A nanobody that sits against the side of a helix has a mixed surface to satisfy. At this site, aromatic and aliphatic side chains lay among charged groups, amides and stretches of exposed backbone, so a binder had to cover the greasy parts without stranding the polar ones. The target was DealDRAFT_1984, a UPF0102 protein from Bacillota, and the sequence used may be just one domain of it.

Target: MKTLGQKGEELAVDHLRRAGYLILARNWRCERGEIDIVAKAGNILVFVEVKTRRSSRLGTPQEAVDFRKQEKLRHLAYRFINATGITAAEYRFDVAAVNAKNNTVTIIKNAF

Starting nanobody: EVQLVESGGGLVQPGGSLRLSCAASGVTSSNNLMGWFRQAPGKGREFVATHLNYGGSGRTNYADSVKGRFTISRDNAGNSVYLQMNSLRAEDTAVYYCLFFRLPSSTGESSRQYWGQGTQVTVSS

Structure prediction before any mutation:
Amino acid sequence: MKTLGQKGEELAVDHLRRAGYLILARNWRCERGEIDIVAKAGNILVFVEVKTRRSSRLGTPQEAVDFRKQEKLRHLAYRFINATGITAAEYRFDVAAVNAKNNTVTIIKNAF
Amino acid sequence: EVQLVESGGGLVQPGGSLRLSCAASGVTSSNNLMGWFRQAPGKGREFVATHLNYGGSGRTNYADSVKGRFTISRDNAGNSVYLQMNSLRAEDTAVYYCLFFRLPSSTGESSRQYWGQGTQVTVSS
């Protein structure tokens, strides 16, 4: 049985793989929280927050990540790099906006 | 524009010790990661140790091959990183590179990753 979040994450992972990304980790966790997806696009290490919605009213789902979550994700990204030793030439934070009603995924690059 | 100056490499016998130093200048962010990677001839660059400064606290990590023998540390200002290497073995022979790294900030600054020029460590009898 899959939750809405689990379905949304699977859709996001599938989308990233089709786009040529290498998935390095899913639901990477430490005592400070969790990163939904860590992926590599060439020499870019990408930290992806998945936002899943069941409906879209008059347009695109809300993709914003508030400042507290942004800072938490930055801290978690540092923790990931420190714990794994994985490095890249560039680093990026993306949002995967998933519409669960029609199973579509939009990647918002450099979301923050 | 961070600049890294490495020192402390040299020739040492098995079982010996060396201390590597890396001084970073031009650092403007208190949240950053510094560390050491190494590259032996004909090999890729491999992780050795890292020290993360974030929110006023430090956290370290080590490659399994060096745990218990190597210790990473920073000075009080956090702009220099050190690697104390004890019980050195022939397989520790490599060029050791200092890393300085920060992630993009909320004010729009992109990520910055800097490598030093490297310092040679040779463990040989």

All the structures and binding outcomes described here came from a model, and none was measured. Residues are numbered sequentially along each chain, not by an antibody scheme.

In the starting model, the nanobody's binding loops, CDR1, CDR2 and CDR3, gathered around the target helix carrying Tyr78 and Asn82. CDR3 also reached a neighbouring strand, and framework residues met the end of the helix and the loop beyond it. Each candidate made one substitution in the incumbent, the best design up to that point, and was compared with it.

The first candidate put leucine in place of Ser106, a CDR3 residue that only grazed the target's Glu71 and Arg74. Predicted affinity fell. The leucine found a hydrophobic partner in the target's Phe67, but perhaps that did not repay the cost of moving a greasy group in beside charged ones.

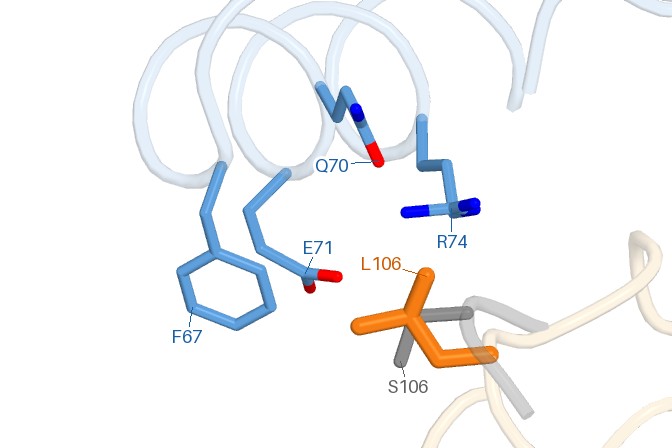
Leucine in place of Ser106 near the target's Phe67, Gln70, Glu71 and Arg74, with the old side chain gray, the new one orange and target residues blue, as in all the close-ups. These views use one predicted model apiece and draw its polar contacts as dashes; the text counts only contacts that most of the models share.

Next came glycine in place of Arg102, also in CDR3, where the arginine made only glancing contact with the target's Tyr78. The result was a large predicted loss, and the model could no longer place the nanobody with confidence. So faint a contact hardly explains this. Glycine loosens a backbone, and it may have unsettled the adjacent Phe101 and Leu103, which both lay against the target.

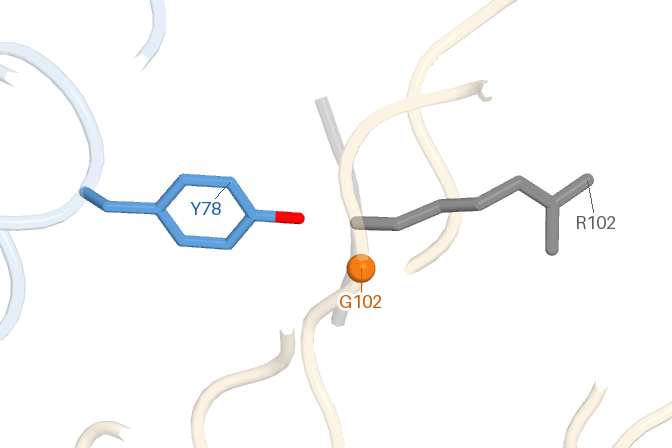
Glycine in place of Arg102, beside the target's Tyr78.

Isoleucine was tried in place of Pro104, which rested on the target's Phe93 and formed a backbone hydrogen bond with its Arg74. This candidate ranked lower, and its position on the target was uncertain. Both side chains are nonpolar, but only proline ties back onto the main chain, so the loop probably missed that restraint.

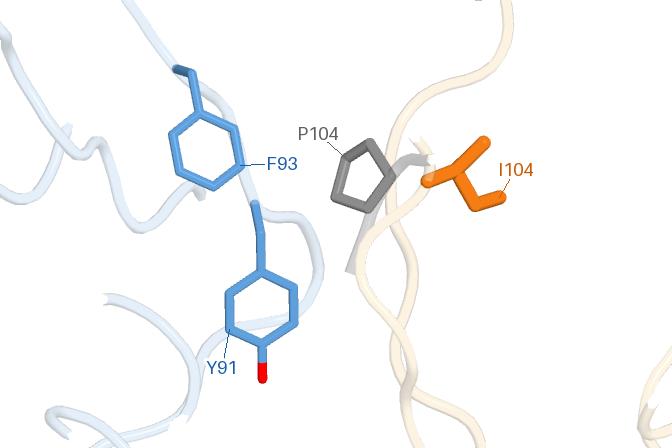
Isoleucine in place of Pro104, with the target's Tyr91 and Phe93.

In CDR2, phenylalanine went in place of Thr50, which hydrogen-bonded to both the side chain and the backbone of the target's Asn82. The substitution was predicted to impair binding severely, and no reliable complex emerged. A phenyl ring cannot replace a hydroxyl's hydrogen bonds, and it was probably too bulky for so close an approach to the helix.

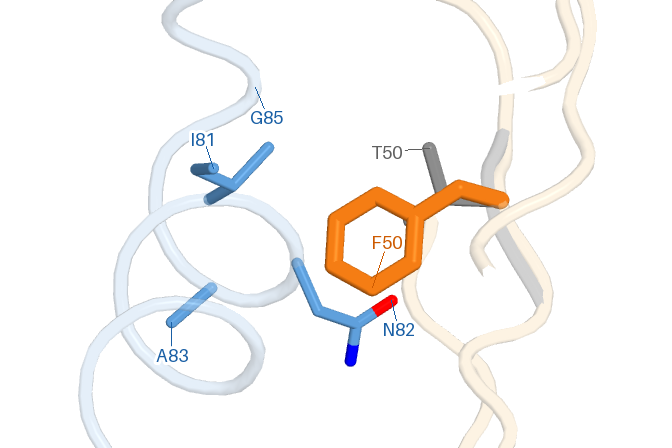
Phenylalanine in place of Thr50, laid onto the earlier design's pose near the target's Ile81, Asn82, Ala83 and Gly85.

Back in CDR3, proline was put in place of Ser105, which lightly brushed the target's Arg74. This brought a predicted gain, and the candidate became the incumbent. The proline touched Arg74 just as lightly, while elsewhere the binder's Phe37 lost contact with the target's Thr87, and its Leu103 with Ala77. The contacts therefore offered no explanation, though a second proline beside Pro104 may have stiffened the loop in a useful shape.

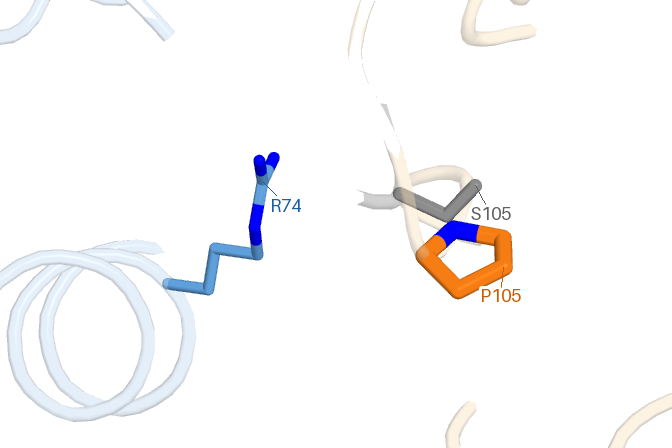
Proline in place of Ser105, next to the target's Arg74.

With Pro105 carried forward, histidine was tested in place of Arg102, still at the fringe of the target's Tyr78. The candidate ranked higher and took over as the incumbent. Histidine itself hardly met Tyr78, but the binder's Phe37 regained the target's Thr87, and the binder's Gln113 settled against the target's Tyr91 as Leu103 left it. Any benefit seemed indirect, possibly from a compact ring helping to arrange the loop.

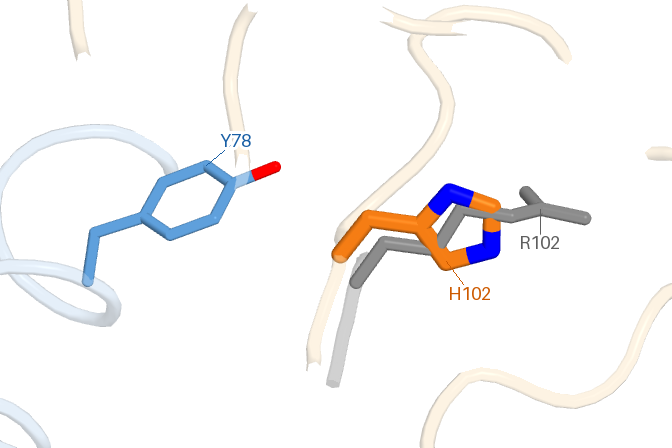
Histidine in place of Arg102, alongside the target's Tyr78.

The following candidate had phenylalanine in place of Leu52, a CDR2 residue nestled against the target's Tyr78, Arg79 and Asn82. Predicted affinity fell sharply. The ring kept those neighbours and added His75. Around it, the binder's Leu33, Tyr54 and Leu103 picked up contacts with Tyr78, Arg74 and Tyr91 respectively, while its Arg112 and Gln113 stopped packing against Tyr91. This spot may have been closely fitted to leucine, so that another shape disturbed the wider interface even while touching more of the helix.

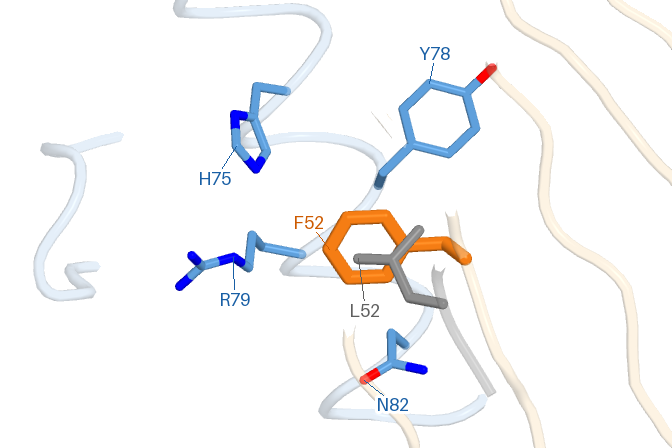
Phenylalanine in place of Leu52, among the target's His75, Tyr78, Arg79 and Asn82.

Isoleucine in place of Leu52 presented an isomer to the same Tyr78, Arg79 and Asn82. It was far inferior by the score, with no dependable docking arrangement. Size and hydrophobicity were essentially unchanged, which pointed to geometry: isoleucine branches right beside the backbone, whereas leucine forks one carbon farther out.

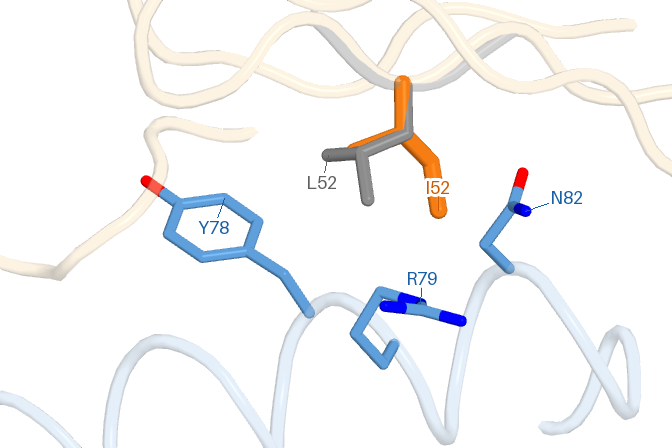
Isoleucine in place of Leu52, laid onto the earlier design's pose by the target's Tyr78, Arg79 and Asn82.

In CDR1, tyrosine was introduced in place of Asn31, which leaned on the target's Tyr78 and made a backbone hydrogen bond to it. A large predicted loss followed. The tyrosine preserved both interactions, so the contacts did not reveal the cause. The larger ring may have been hard to accommodate where several loops already converged.

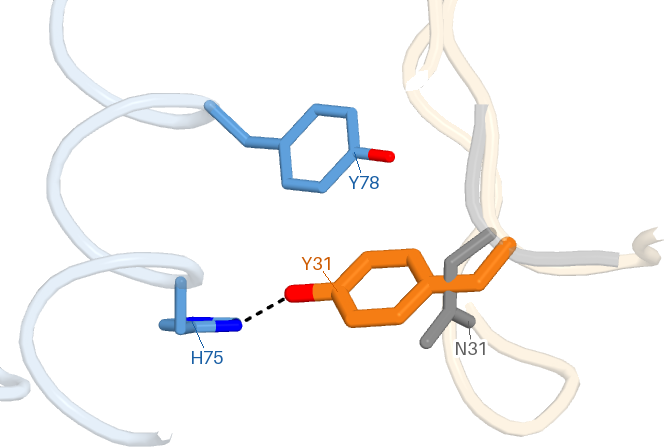
Tyrosine in place of Asn31, near the target's His75 and Tyr78.

Glutamine was then tried in place of His102, the CDR3 residue skimming the target's Tyr78. This candidate ranked much lower. The glutamine was just as peripheral, but contacts shifted along the loop. The binder's Pro104 made a backbone hydrogen bond to Arg74, Thr107 met the target's Phe112, and Ser111 met Tyr91, while the binder's Arg112 and Gln113 lost their packing on Tyr91. Together with the glycine and histidine results, this suggested that position 102 influenced how CDR3 lay, and that polarity alone could not stand in for the ring.

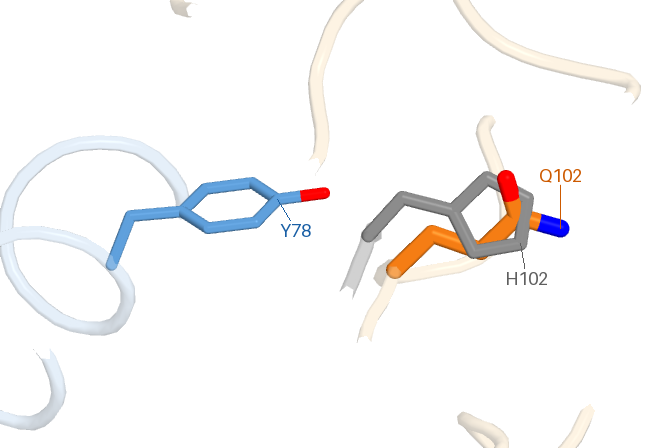
Glutamine in place of His102, with the target's Tyr78.

Another CDR1 candidate carried tyrosine in place of Leu33, which sat against the target's Ile81 and Asn82. It was predicted to impair binding greatly, and the model settled on no trustworthy pose. Leucine was a natural match for the aliphatic Ile81, and a long, rigid phenol probably did not fit the same space.

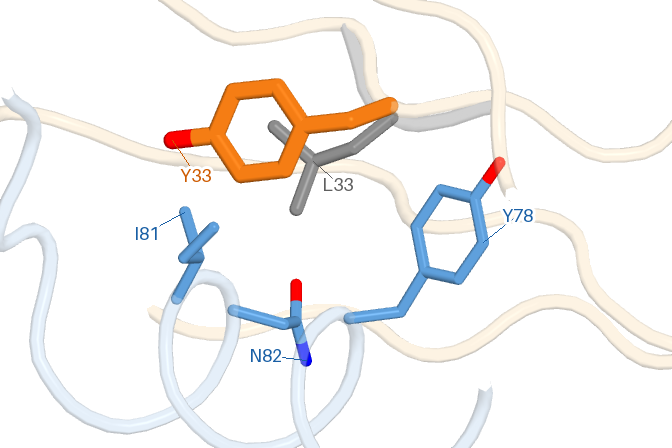
Tyrosine in place of Leu33, laid onto the earlier design's pose against the target's Tyr78, Ile81 and Asn82.

Glutamine went in place of Ser111, a CDR3 residue that had touched the target's Tyr91 in the starting design but had no consistent contact in the incumbent. Predicted affinity rose, and this became the new incumbent, retaining Pro105 and His102. The glutamine made no lasting contact with the target either. An effect on the loop's own conformation was possible, but the contacts left the gain unexplained.

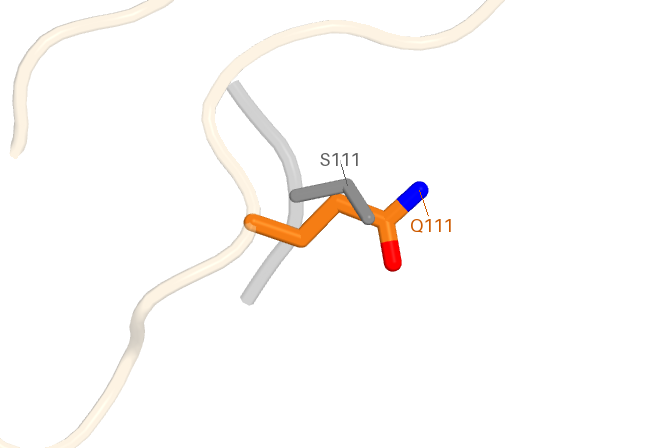
Glutamine in place of Ser111, with no target residue close enough to be drawn.

In CDR2, tryptophan was put in place of Tyr54, whose ring lay against the target's His75 and Tyr78. The candidate was inferior by the score. Tryptophan reached the same partners and no new ones, so its extra bulk apparently bought nothing and may have fitted the helix less neatly.

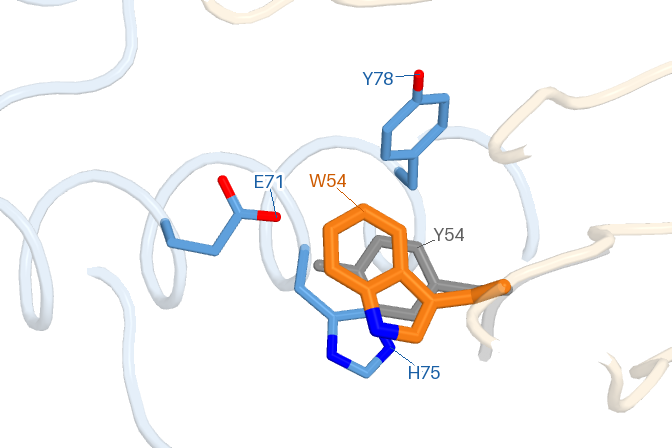
Tryptophan in place of Tyr54, near the target's Glu71, His75 and Tyr78.

Valine in place of Leu52 shortened the side chain facing the target's Tyr78, Arg79 and Asn82. The predicted loss was large, and the binding mode could not be assigned with confidence. Valine shares isoleucine's early branch and lacks leucine's reach. With larger, smaller and equal-sized replacements all ranking far lower, leucine's particular shape seemed to be what counted.

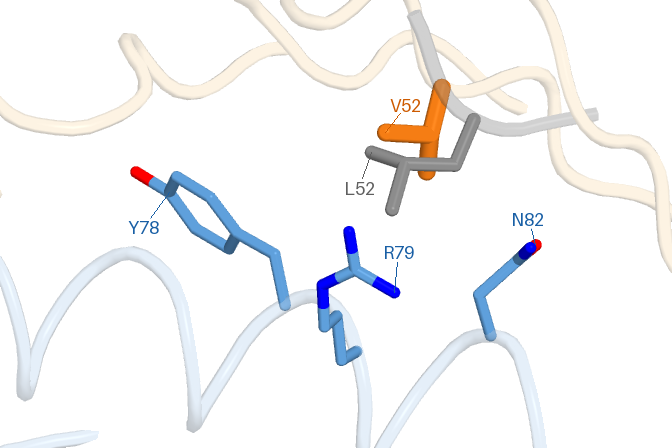
Valine in place of Leu52, beside the target's Tyr78, Arg79 and Asn82.

Lysine was tested in place of the binder's Arg112, which hydrogen-bonded from CDR3 to the backbone of the target's Tyr91. Predicted affinity was essentially unchanged, and the incumbent stayed. Lysine packed against Tyr91 without that hydrogen bond, suggesting that either long, positively charged residue could serve along this strand.

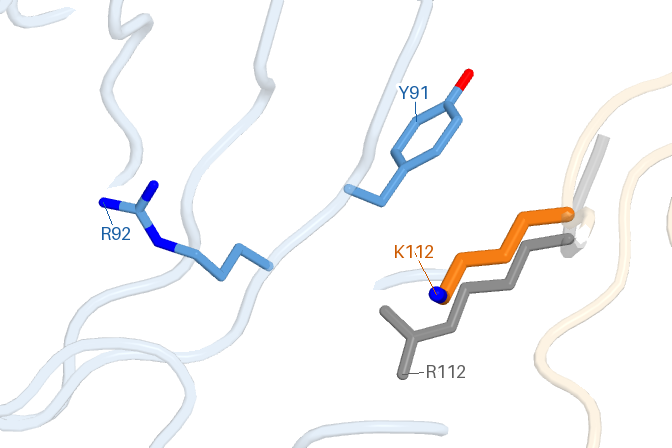
Lysine in place of the binder's Arg112, by the target's Tyr91 and Arg92.

Serine went in place of Glu109, a CDR3 residue with no persistent target contact. The candidate ranked about level with the incumbent and was not kept. Serine also stayed clear of the target, so the negative charge here appeared to matter little.

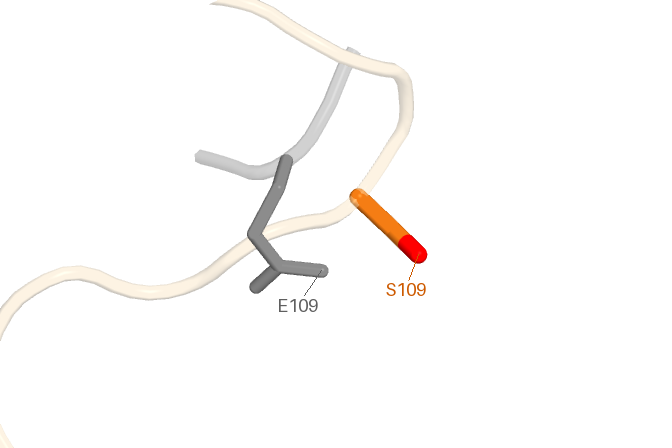
Serine in place of Glu109, with the old binder laid onto the new pose and no target residue close enough to be drawn.

Tyrosine was tried in place of Asn32, a CDR1 residue at the very edge of the target's Tyr78. There was no appreciable predicted gain or loss, and the incumbent stood. The tyrosine made equally scant contact, so this position probably had room for a ring but little for it to rest on.

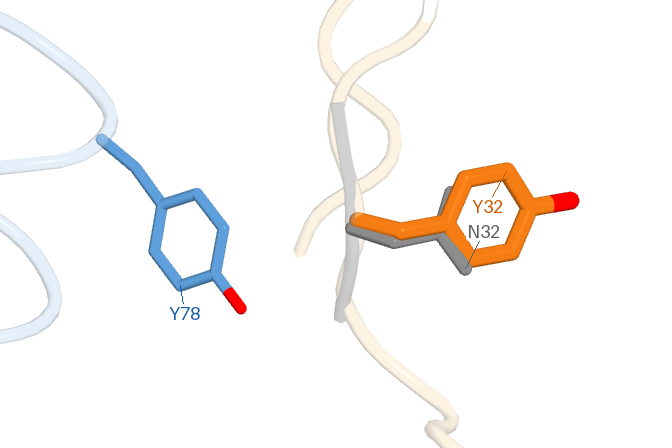
Tyrosine in place of Asn32, near the target's Tyr78.

The best design overall thus carried histidine in place of Arg102, proline in place of Ser105 and glutamine in place of Ser111. It ranked far higher than the starting nanobody, and its interface was predicted with confidence.

Final nanobody: EVQLVESGGGLVQPGGSLRLSCAASGVTSSNNLMGWFRQAPGKGREFVATHLNYGGSGRTNYADSVKGRFTISRDNAGNSVYLQMNSLRAEDTAVYYCLFFHLPPSTGESQRQYWGQGTQVTVSS

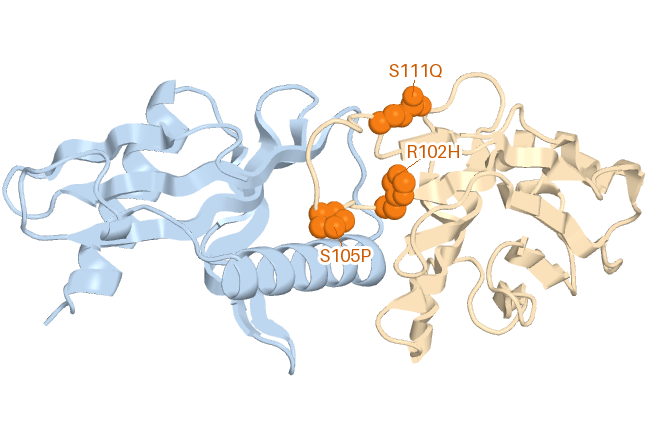
The whole final complex, with the target pale blue, the binder pale orange and the side chains that differ from the start shown as orange spheres.

The predictions favored a binder closely fitted around the target's Tyr78 and Asn82. Tyr78 was surrounded by the binder's Asn31, Leu52, Tyr54, Phe101 and Leu103, while Asn82 took hydrogen bonds from Thr50 and the framework's Asn61. The preferred side chains were a small hydrogen-bonding one at 50, leucine at 33 and 52, asparagine over tyrosine at 31, and tyrosine over tryptophan at 54. Other modelled contacts were never tested by substitution: the binder's Arg59 formed a salt bridge with the target's Glu31 despite lying near Arg79, Phe37 and Phe47 covered the target's Thr87 and Gly85, and Gln113 hydrogen-bonded to its Ala88 and Tyr91.

In CDR3, the predictions favored histidine at 102, prolines at 104 and 105, and glutamine at 111, with arginine or lysine at 112. In the final model, Pro105 made a backbone hydrogen bond to the target's Arg74. The computed results argued against enlarging the residues that faced the helix, altering the shape of Leu52, putting glycine or glutamine at 102, or adding leucine at 106. Every predicted gain came from a CDR3 position that had little or no contact with the target, which suggested keeping the central contacts intact and refining the loop beside them.